Side-chain changes in a nanobody against a Pseudomonadota copper-binding protein

The target, a copper-binding protein from Pseudomonadota, posed a problem of mixed chemistry. Its methionines and aromatic residues lie among polar and charged ones, so a binder had to bury nonpolar surface while finding partners for any polar groups it shielded from water.

Target sequence: MGKPAAGQTVHMANGKVTTVDTGTNVVTLAHEPVKSLNWPVMTMGFQVKDKMLLDKLIVGKTVDFEFTQAAKGYVITNE

Starting nanobody: QVQLVESGGGSVQAGGSLRLSCAASGNISELYQMGWFRQGPGKEREGVASIILRSGKTYYTDSVKGRFTISQDNAKNTIYLQMNSLKPEDTAMYFCAGATFVHYGYIMDQFYSYWGRGTQVTVSS

Modelled complex:
């Protein structure tokens, strides 16, 4: 069971893209605090499964994005 | 599908040293970061040290800075925790953990997907 359950909480964040790894589809962002998870300012990797979304995440760009928790980490679902 | 096995725990007098090892096996290409956590008697599990496997960058909780060193041997898929100047308050079950993404600074157990069974460290005064 790798998929999140239906009704998975969507979290909102704002952050600057620091790296994009197209071989693994992992994007690292330096993000502002995420209140819904009580996360501080930090830099961390997110999985991006949607190729069109991945193409919008450009190193140096600050984005508002949405993500969910998956079985193995966090997945960006919208930008 | 990653297994983590700790070793090197034991009993030591205050001021002593121990070196913990954690060997990873299975789908180890999934791992981006590994770390050590500990849980003392009657306490919540806390992060101790973490290492980003590709860069070798390390992070420590304040209570162990200058005393503990995390390191890696990529040829053996193993990380280590060198624990020097041990104190009775370092007594805990020490757990190895693995994460499938990188995270900088904070050592939070919610970021780790794979866990070992732990190895006991006991520091007597």
């Amino acid at each position: 069971m790798g998929k999140p359950a239906a009704g998975q909480t969507v979290h909102m964040a704002n952050g600057k893209v620091t790296t994009v790894d197209t071989g693994t589809n992992v994007v690292t962002l330096a993000h502002e605090p995420v209140k819904s998870l009580n996360w501080p300012v930090m830099t961390m990797g997110f999985q991006v499964k949607d190729k069109m979304l991945l193409d919008k995440l450009i190193v140096g760009k600050t984005v508002d994005f949405e993500f969910t928790q998956a079985a193995k980490g966090y997945v960006i679902t919208n930008e | 599908q990653v297994q983590l096995v700790e070793s090197g725990g034991g009993s030591v007098q205050a001021g002593g040293s121990l070196r913990l090892s954690c060997a990873a096996s299975g789908n180890i290409s999934e791992l981006y970061q590994m770390g050590w956590f500990r849980q003392g008697p009657g306490k919540e599990r806390e992060g101790v040290a973490s290492i980003i496997l590709r860069s070798g960058k390390t992070y420590y909780t304040d209570s162990v800075k200058g005393r503990f060193t995390i390191s890696q041997d990529n040829a053996k898929n193993t990380i280590y925790l060198q624990m020097n100047s041990l104190k009775p308050e370092d007594t805990a079950m020490y757990f190895c953990a693995g994460a499938t993404f990188v995270h900088y600074g904070y050592i939070m157990d919610q970021f780790y997907s794979y866990w070992g069974r732990g190895t006991q460290v006991t520091v007597s005064s």

All structures and binding effects below were computed, and only experiments could confirm them. Numbering is sequential along each chain and follows no antibody scheme. Residues belong to the nanobody unless assigned to the target. Each variant was made from, and compared with, the best design so far, called the incumbent. The first incumbent was the starting nanobody, which could not be placed reliably on the target.

Variant 1. Changing glutamine 110 to asparagine and tyrosine 114 to isoleucine, both in the third binding loop (CDR3), was computed to be unfavorable. The changes shortened an amide and removed an aromatic ring, but no dependable pose showed why this mattered.

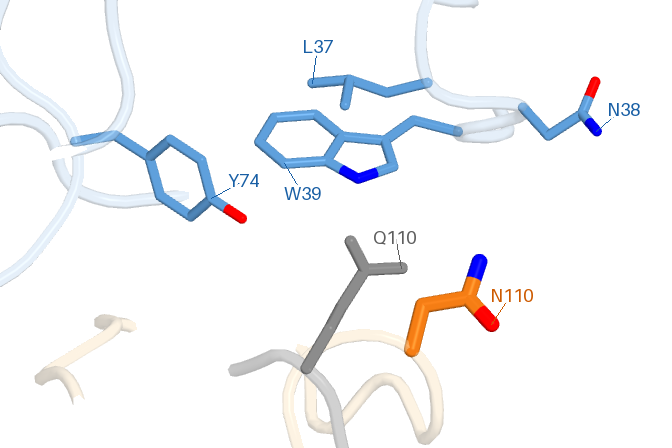
Glutamine 110 to asparagine near target Leu37, Asn38 and Trp39, with the old side chain gray, the new one orange and target residues blue. Only one of the repeated predictions is pictured each time, with dashes for its possible hydrogen bonds; the text follows the consensus of the predictions, so the two can differ.

Variant 2. With phenylalanine 101 changed to isoleucine and tyrosine 104 to glycine, predicted affinity decreased. CDR3 lost aromatic surface and probably gained flexibility, and its placement stayed uncertain.

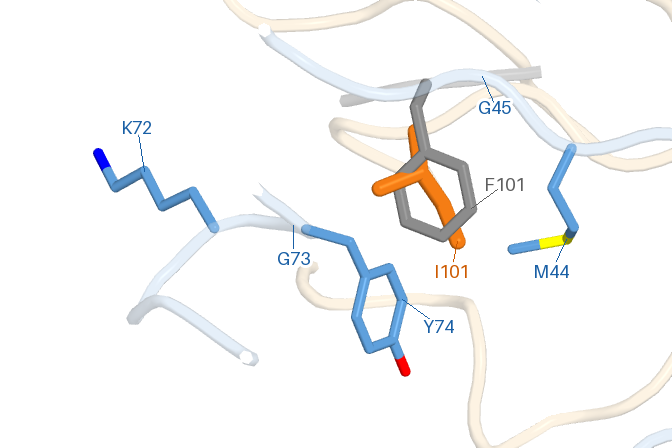
Phenylalanine 101 to isoleucine, near target Met44, Gly73 and Tyr74.

Variant 3. Changing phenylalanine 101 to leucine and serine 113 to phenylalanine was predicted to be neutral. Removing a ring at one CDR3 position and adding one at another did not settle the pose, and neither change was kept.

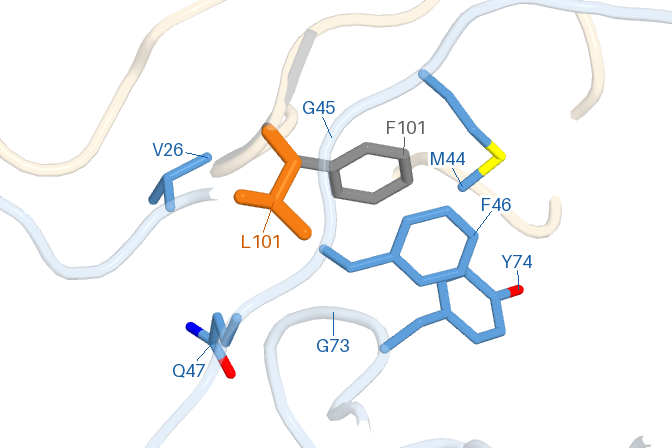
Phenylalanine 101 to leucine, near target Met44, Phe46 and Tyr74.

Variant 4. The combination of phenylalanine 101 to valine and serine 113 to asparagine was predicted to be deleterious. CDR3 received a smaller hydrophobe and a larger polar group, with no trustworthy contacts to interpret.

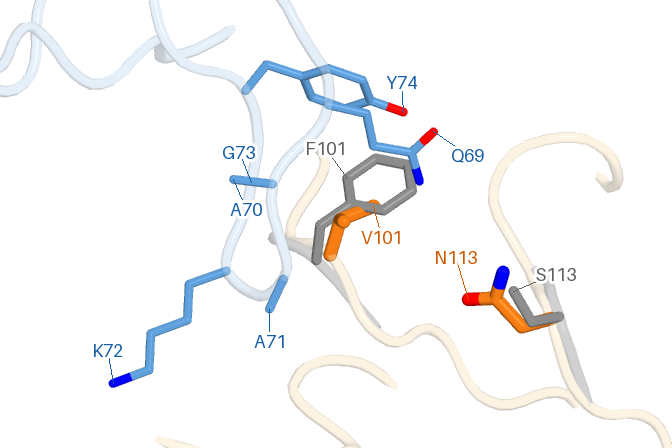
Phenylalanine 101 to valine and serine 113 to asparagine near target Gln69 through Tyr74, with the old binder overlaid on the new pose.

Variant 5. Changing valine 102 to isoleucine and tyrosine 106 to histidine in CDR3 left predicted affinity about the same. The complex remained poorly defined, and the incumbent stood.

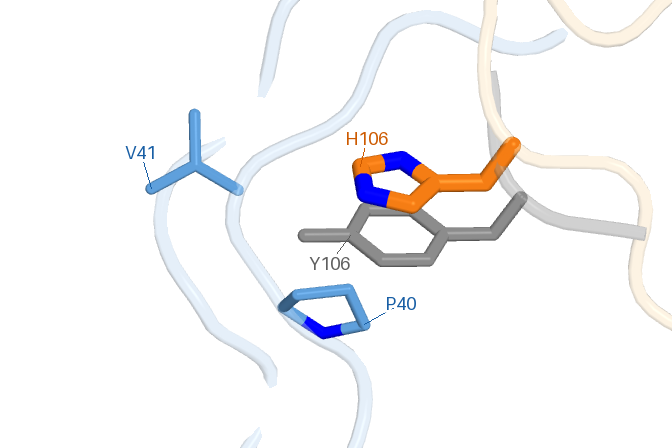
Tyrosine 106 to histidine, near target Pro40 and Val41.

Variant 6. Changing phenylalanine 111 to tyrosine and serine 113 to glutamate was computed to be unfavorable. Both made CDR3 more polar, but the geometry was too uncertain to assign a cause.

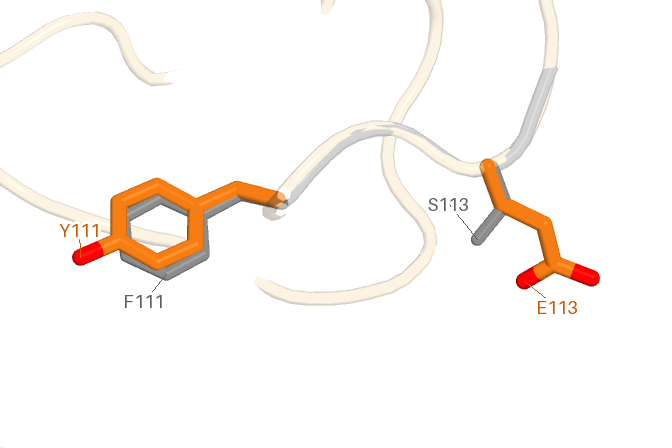
Phenylalanine 111 to tyrosine and serine 113 to glutamate, with the old binder overlaid on the new pose and no target residue close enough to draw.

Variant 7. Changing glutamate 30 to glutamine in CDR1 and tyrosine 104 to serine in CDR3 decreased predicted affinity. A negative charge and a ring were removed together, and no clear binding mode emerged.

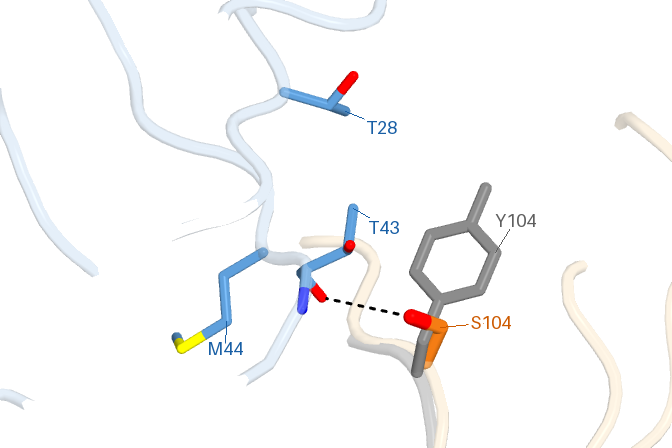
Tyrosine 104 to serine, near target Thr28, Thr43 and Met44.

Variant 8. The pairing of tyrosine 104 to leucine with glutamine 110 to tryptophan was predicted to be deleterious. This more hydrophobic CDR3 still lacked a reliable position on the target.

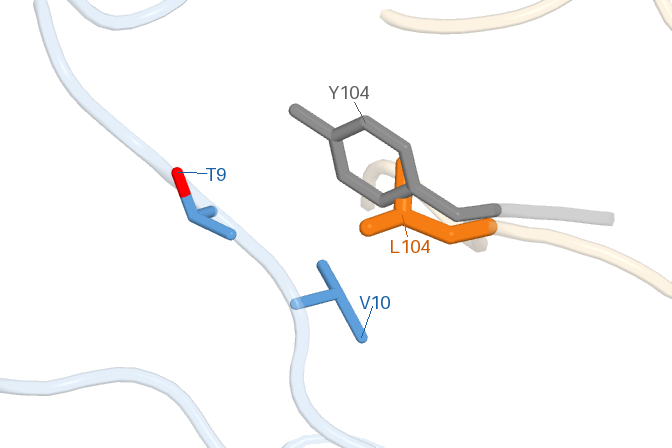
Tyrosine 104 to leucine near target Thr9 and Val10, with the old binder overlaid on the new pose.

Variant 9. Changing phenylalanine 101 to tyrosine and tyrosine 104 to glutamine in CDR3 was computed to be unfavorable. The unresolved pose offered no explanation, and the starting nanobody remained the incumbent.

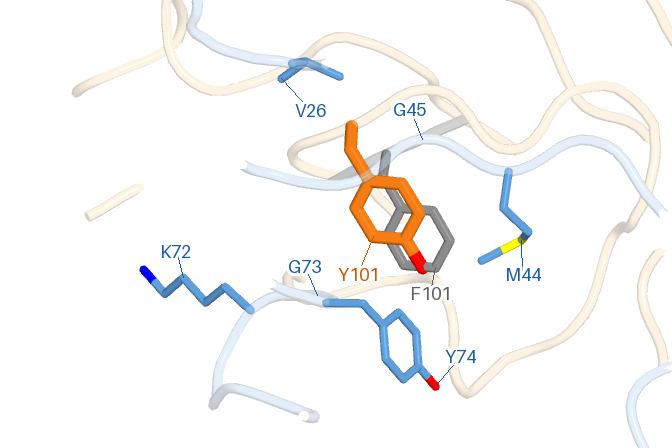
Phenylalanine 101 to tyrosine, near target Met44, Gly73 and Tyr74.

Variant 10. With valine 102 changed to glutamate and histidine 103 to phenylalanine in CDR3, the modelled interface improved. A well-defined pose appeared, in which the backbone of Glu102 hydrogen-bonded to that of target Gly45 and Phe103 lay against target Met44, both in a strand. A phenyl ring suits methionine's polarizable, nonpolar side chain and may have helped seat the loop, although the changes were not tested separately. Both were carried forward.

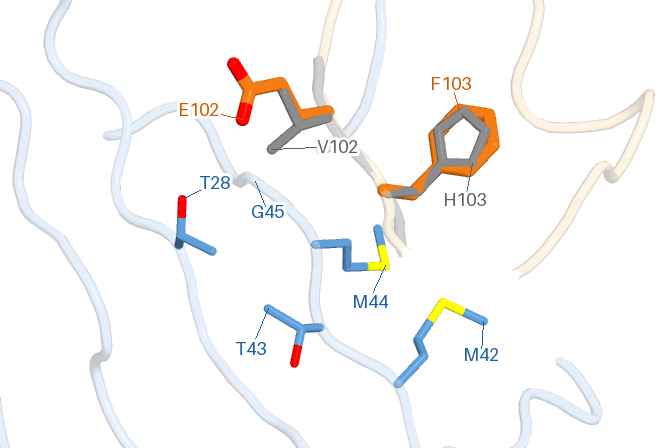
Valine 102 to glutamate and histidine 103 to phenylalanine, near target Thr43, Met44 and Gly45.

Variant 11. Changing tyrosine 106 to histidine and aspartate 109 to glutamate in CDR3 increased predicted affinity. His106 kept the tyrosine's contacts with target Pro40 and Met42 and added a hydrogen bond to the backbone of target Val41. Neither acid at 109 engaged the target consistently. The new bond was a plausible but unproven contributor, perhaps requiring a seated loop, since variant 5 had carried the same histidine without benefit. Both changes entered the incumbent.

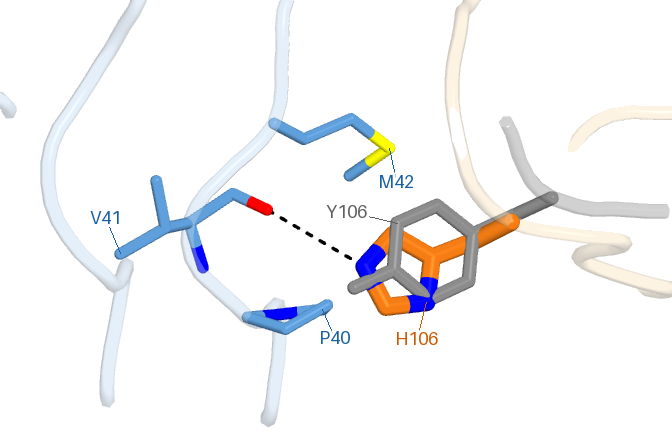
Tyrosine 106 to histidine, near target Pro40, Val41 and Met42.

Variant 12. Changing phenylalanine 101 to threonine and histidine 106 to isoleucine was predicted to be strongly deleterious. Phe101 had rested against target Met44, Gly73 and Tyr74, while His106 had engaged target Pro40 through Met42. With both rings replaced by branched side chains, the pose became unreliable, possibly because the loop lost support at both places.

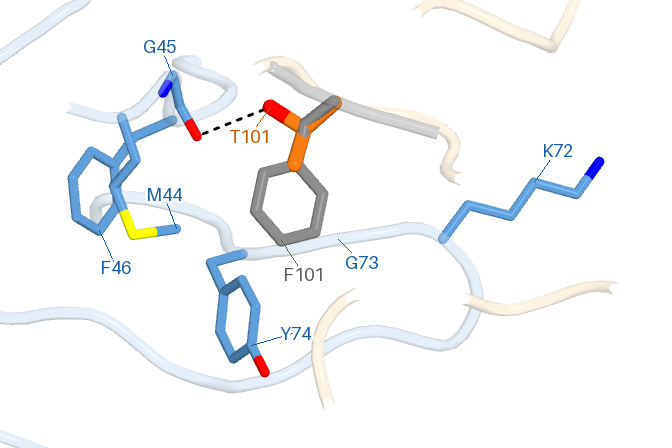
Phenylalanine 101 to threonine, near target Met44, Gly73 and Tyr74.

Variant 13. With histidine 106 changed to phenylalanine and glutamine 110 to alanine, the modelled interface deteriorated sharply. Phe106 still met target Met42 but lost target Pro40 and, lacking ring nitrogens, the hydrogen bond to target Val41. Ala110 gave up glutamine's glancing contacts with target Leu37 and Trp39. Either change could have contributed.

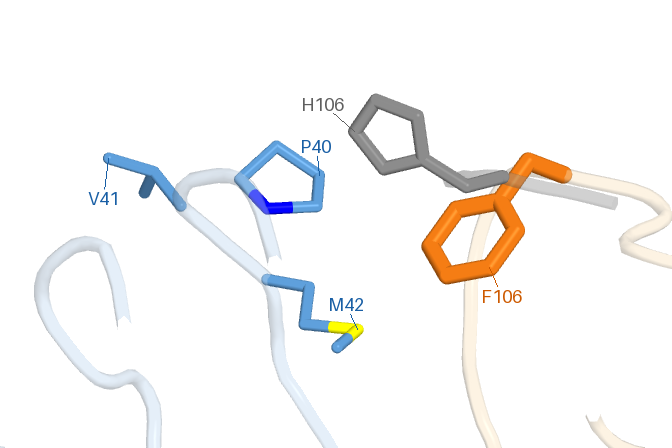
Histidine 106 to phenylalanine, near target Pro40, Val41 and Met42.

Variant 14. Changing phenylalanine 103 to asparagine and tyrosine 114 to aspartate was computed to be highly unfavorable. Phe103 had covered target Met44, whereas Tyr114 had only grazed target Lys72, and the variant could no longer be placed with confidence. A small amide was probably a poor partner for methionine, though the new charge at 114 may also have mattered.

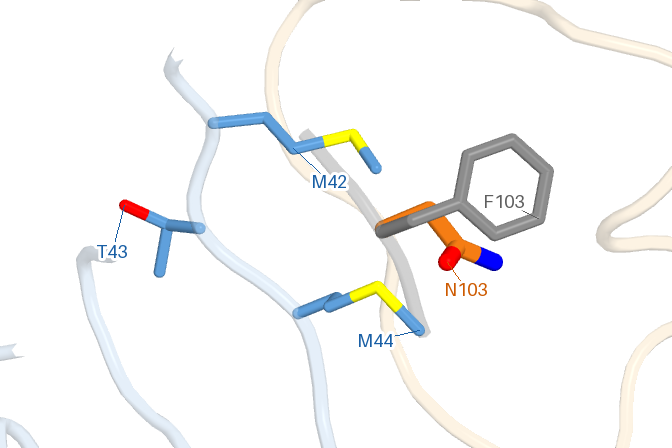
Phenylalanine 103 to asparagine, near target Met42, Thr43 and Met44.

Variant 15. After glutamate 30 was changed to proline and tyrosine 104 to aspartate, predicted affinity decreased greatly. Pro30 lost the glutamate's packing and salt bridge with target Lys72, and Phe111 lost contact with target Met44. Asp104 preserved the tyrosine's packing and backbone pairing with target Thr43, adding a hydrogen bond to that backbone and a contact with target Met42. These gains apparently could not offset the losses.

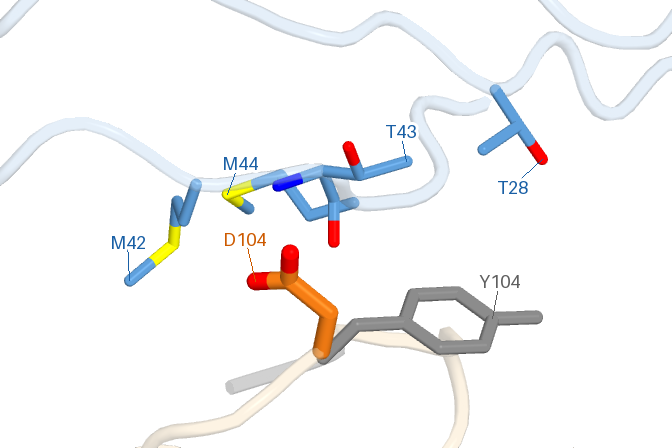
Tyrosine 104 to aspartate, near target Met42, Thr43 and Met44.

Variant 16. Changing glutamate 30 to aspartate in CDR1 and isoleucine 52 to glycine in CDR2 was predicted to be strongly beneficial. The shorter acid retained the packing and salt bridge with target Lys72, position 52 had no persistent target contact before or after, and Phe111 lost contact with target Tyr74. The contacts therefore did not explain the gain. Both changes were carried forward.

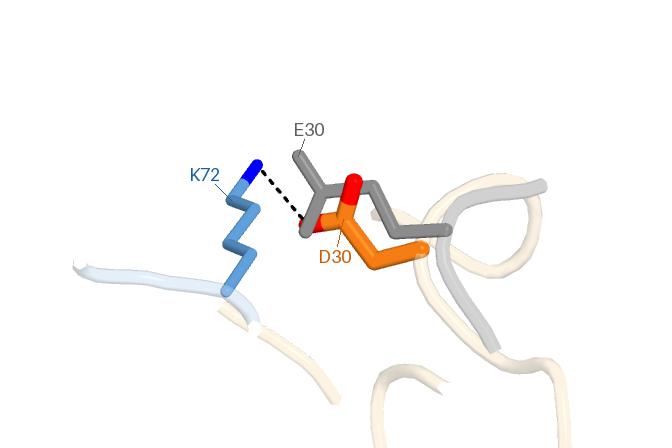
Glutamate 30 to aspartate, near target Lys72.

Variant 17. With phenylalanine 101 changed to isoleucine and methionine 108 to tyrosine in CDR3, the modelled interface deteriorated severely. Ile101 kept target Tyr74 but lost target Met44 and Gly73. Met108 had spanned target Trp39, Pro40 and Met42, of which Tyr108 reached only the last. His106 also lost its packing, Phe111 shifted from target Met44 to Tyr74, and Tyr104 gained target Thr28. The original flat ring and flexible thioether probably fitted this surface better than their replacements.

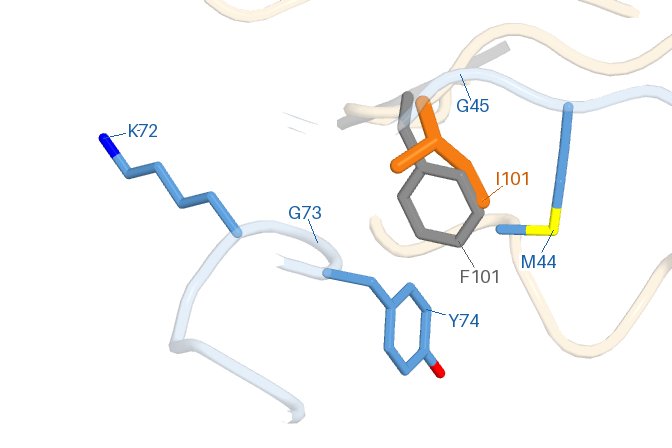
Phenylalanine 101 to isoleucine, near target Met44, Gly73 and Tyr74.

Variant 18. Changing serine 55 to aspartate in CDR2 and glutamate 102 to proline in CDR3 was computed to be unfavorable. Neither residue at 55 made lasting contact with the target. Pro102 kept the backbone hydrogen bond to target Gly45 and also pressed against it, while Phe111 regained target Tyr74 and His106 lost target Met42. Proline's constrained backbone may have shifted the loop, but an effect of the aspartate could not be excluded.

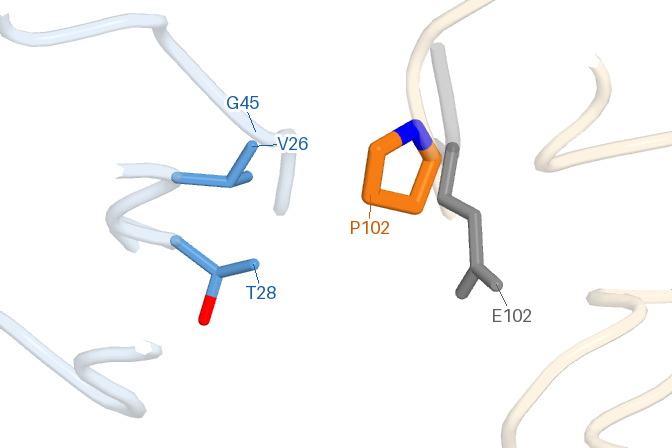
Glutamate 102 to proline, near target Val26, Thr28 and Gly45.

Variant 19. Changing phenylalanine 101 to tryptophan and phenylalanine 111 to leucine decreased predicted affinity steeply. Phe101 had contacted target Met44, Gly73 and Tyr74, and Phe111 had contacted target Trp39, Met42 and Met44. No reliable pose remained. The indole may have been too bulky, the leucine too small, or both.

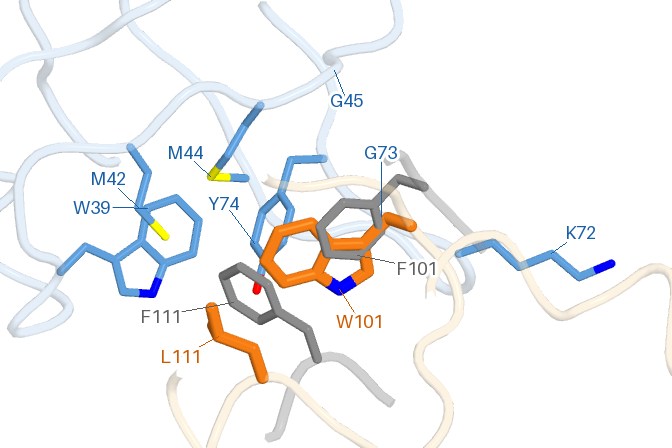
Phenylalanine 101 to tryptophan and phenylalanine 111 to leucine, near target Trp39, Met42, Met44 and Tyr74.

The best design overall was variant 16, whose predicted binding was far better than that of the starting nanobody. It carried Asp30, Gly52, Glu102, Phe103, His106 and Glu109.

Final sequence: QVQLVESGGGSVQAGGSLRLSCAASGNISDLYQMGWFRQGPGKEREGVASIGLRSGKTYYTDSVKGRFTISQDNAKNTIYLQMNSLKPEDTAMYFCAGATFEFYGHIMEQFYSYWGRGTQVTVSS

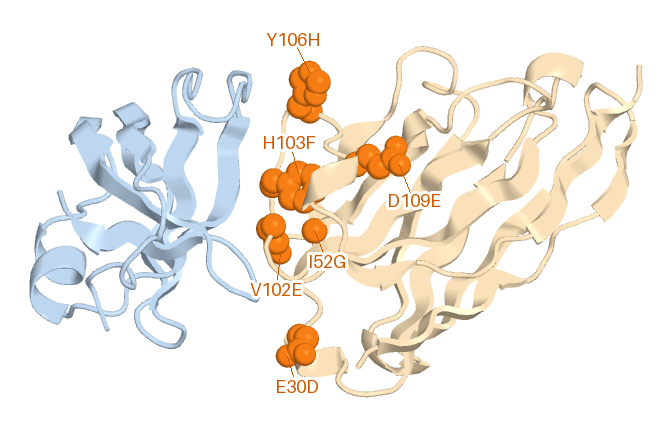
The whole final complex, with the target pale blue, the binder pale orange and side chains that differ from the start as orange spheres.

The predictions favored a CDR3 that paired with a target strand and covered the nonpolar surface around it. Glu102 and Tyr104 made backbone hydrogen bonds with target Gly45 and Thr43, respectively. Phenylalanines at 101, 103 and 111 gathered around target Met44, while flexible Met108 lay across target Trp39, Pro40 and Met42. A compact polar ring at 106 met target Pro40 and Met42, although its earlier bond to target Val41 was not among the final contacts. Target Lys72 was held by an acid at 30 and a hydrogen bond from Thr100 to its backbone. Gly52 and Glu109 accompanied gains without an evident interface role.

Because changes came in pairs, each single-position preference remained an inference. The predictions favored keeping the phenylalanines, Tyr104, His106, Met108 and the charge at 30. They disfavored variants with smaller, larger or more polar residues at 101, nonaromatic residues at 104, or proline at 30 or 102, even where new contacts appeared.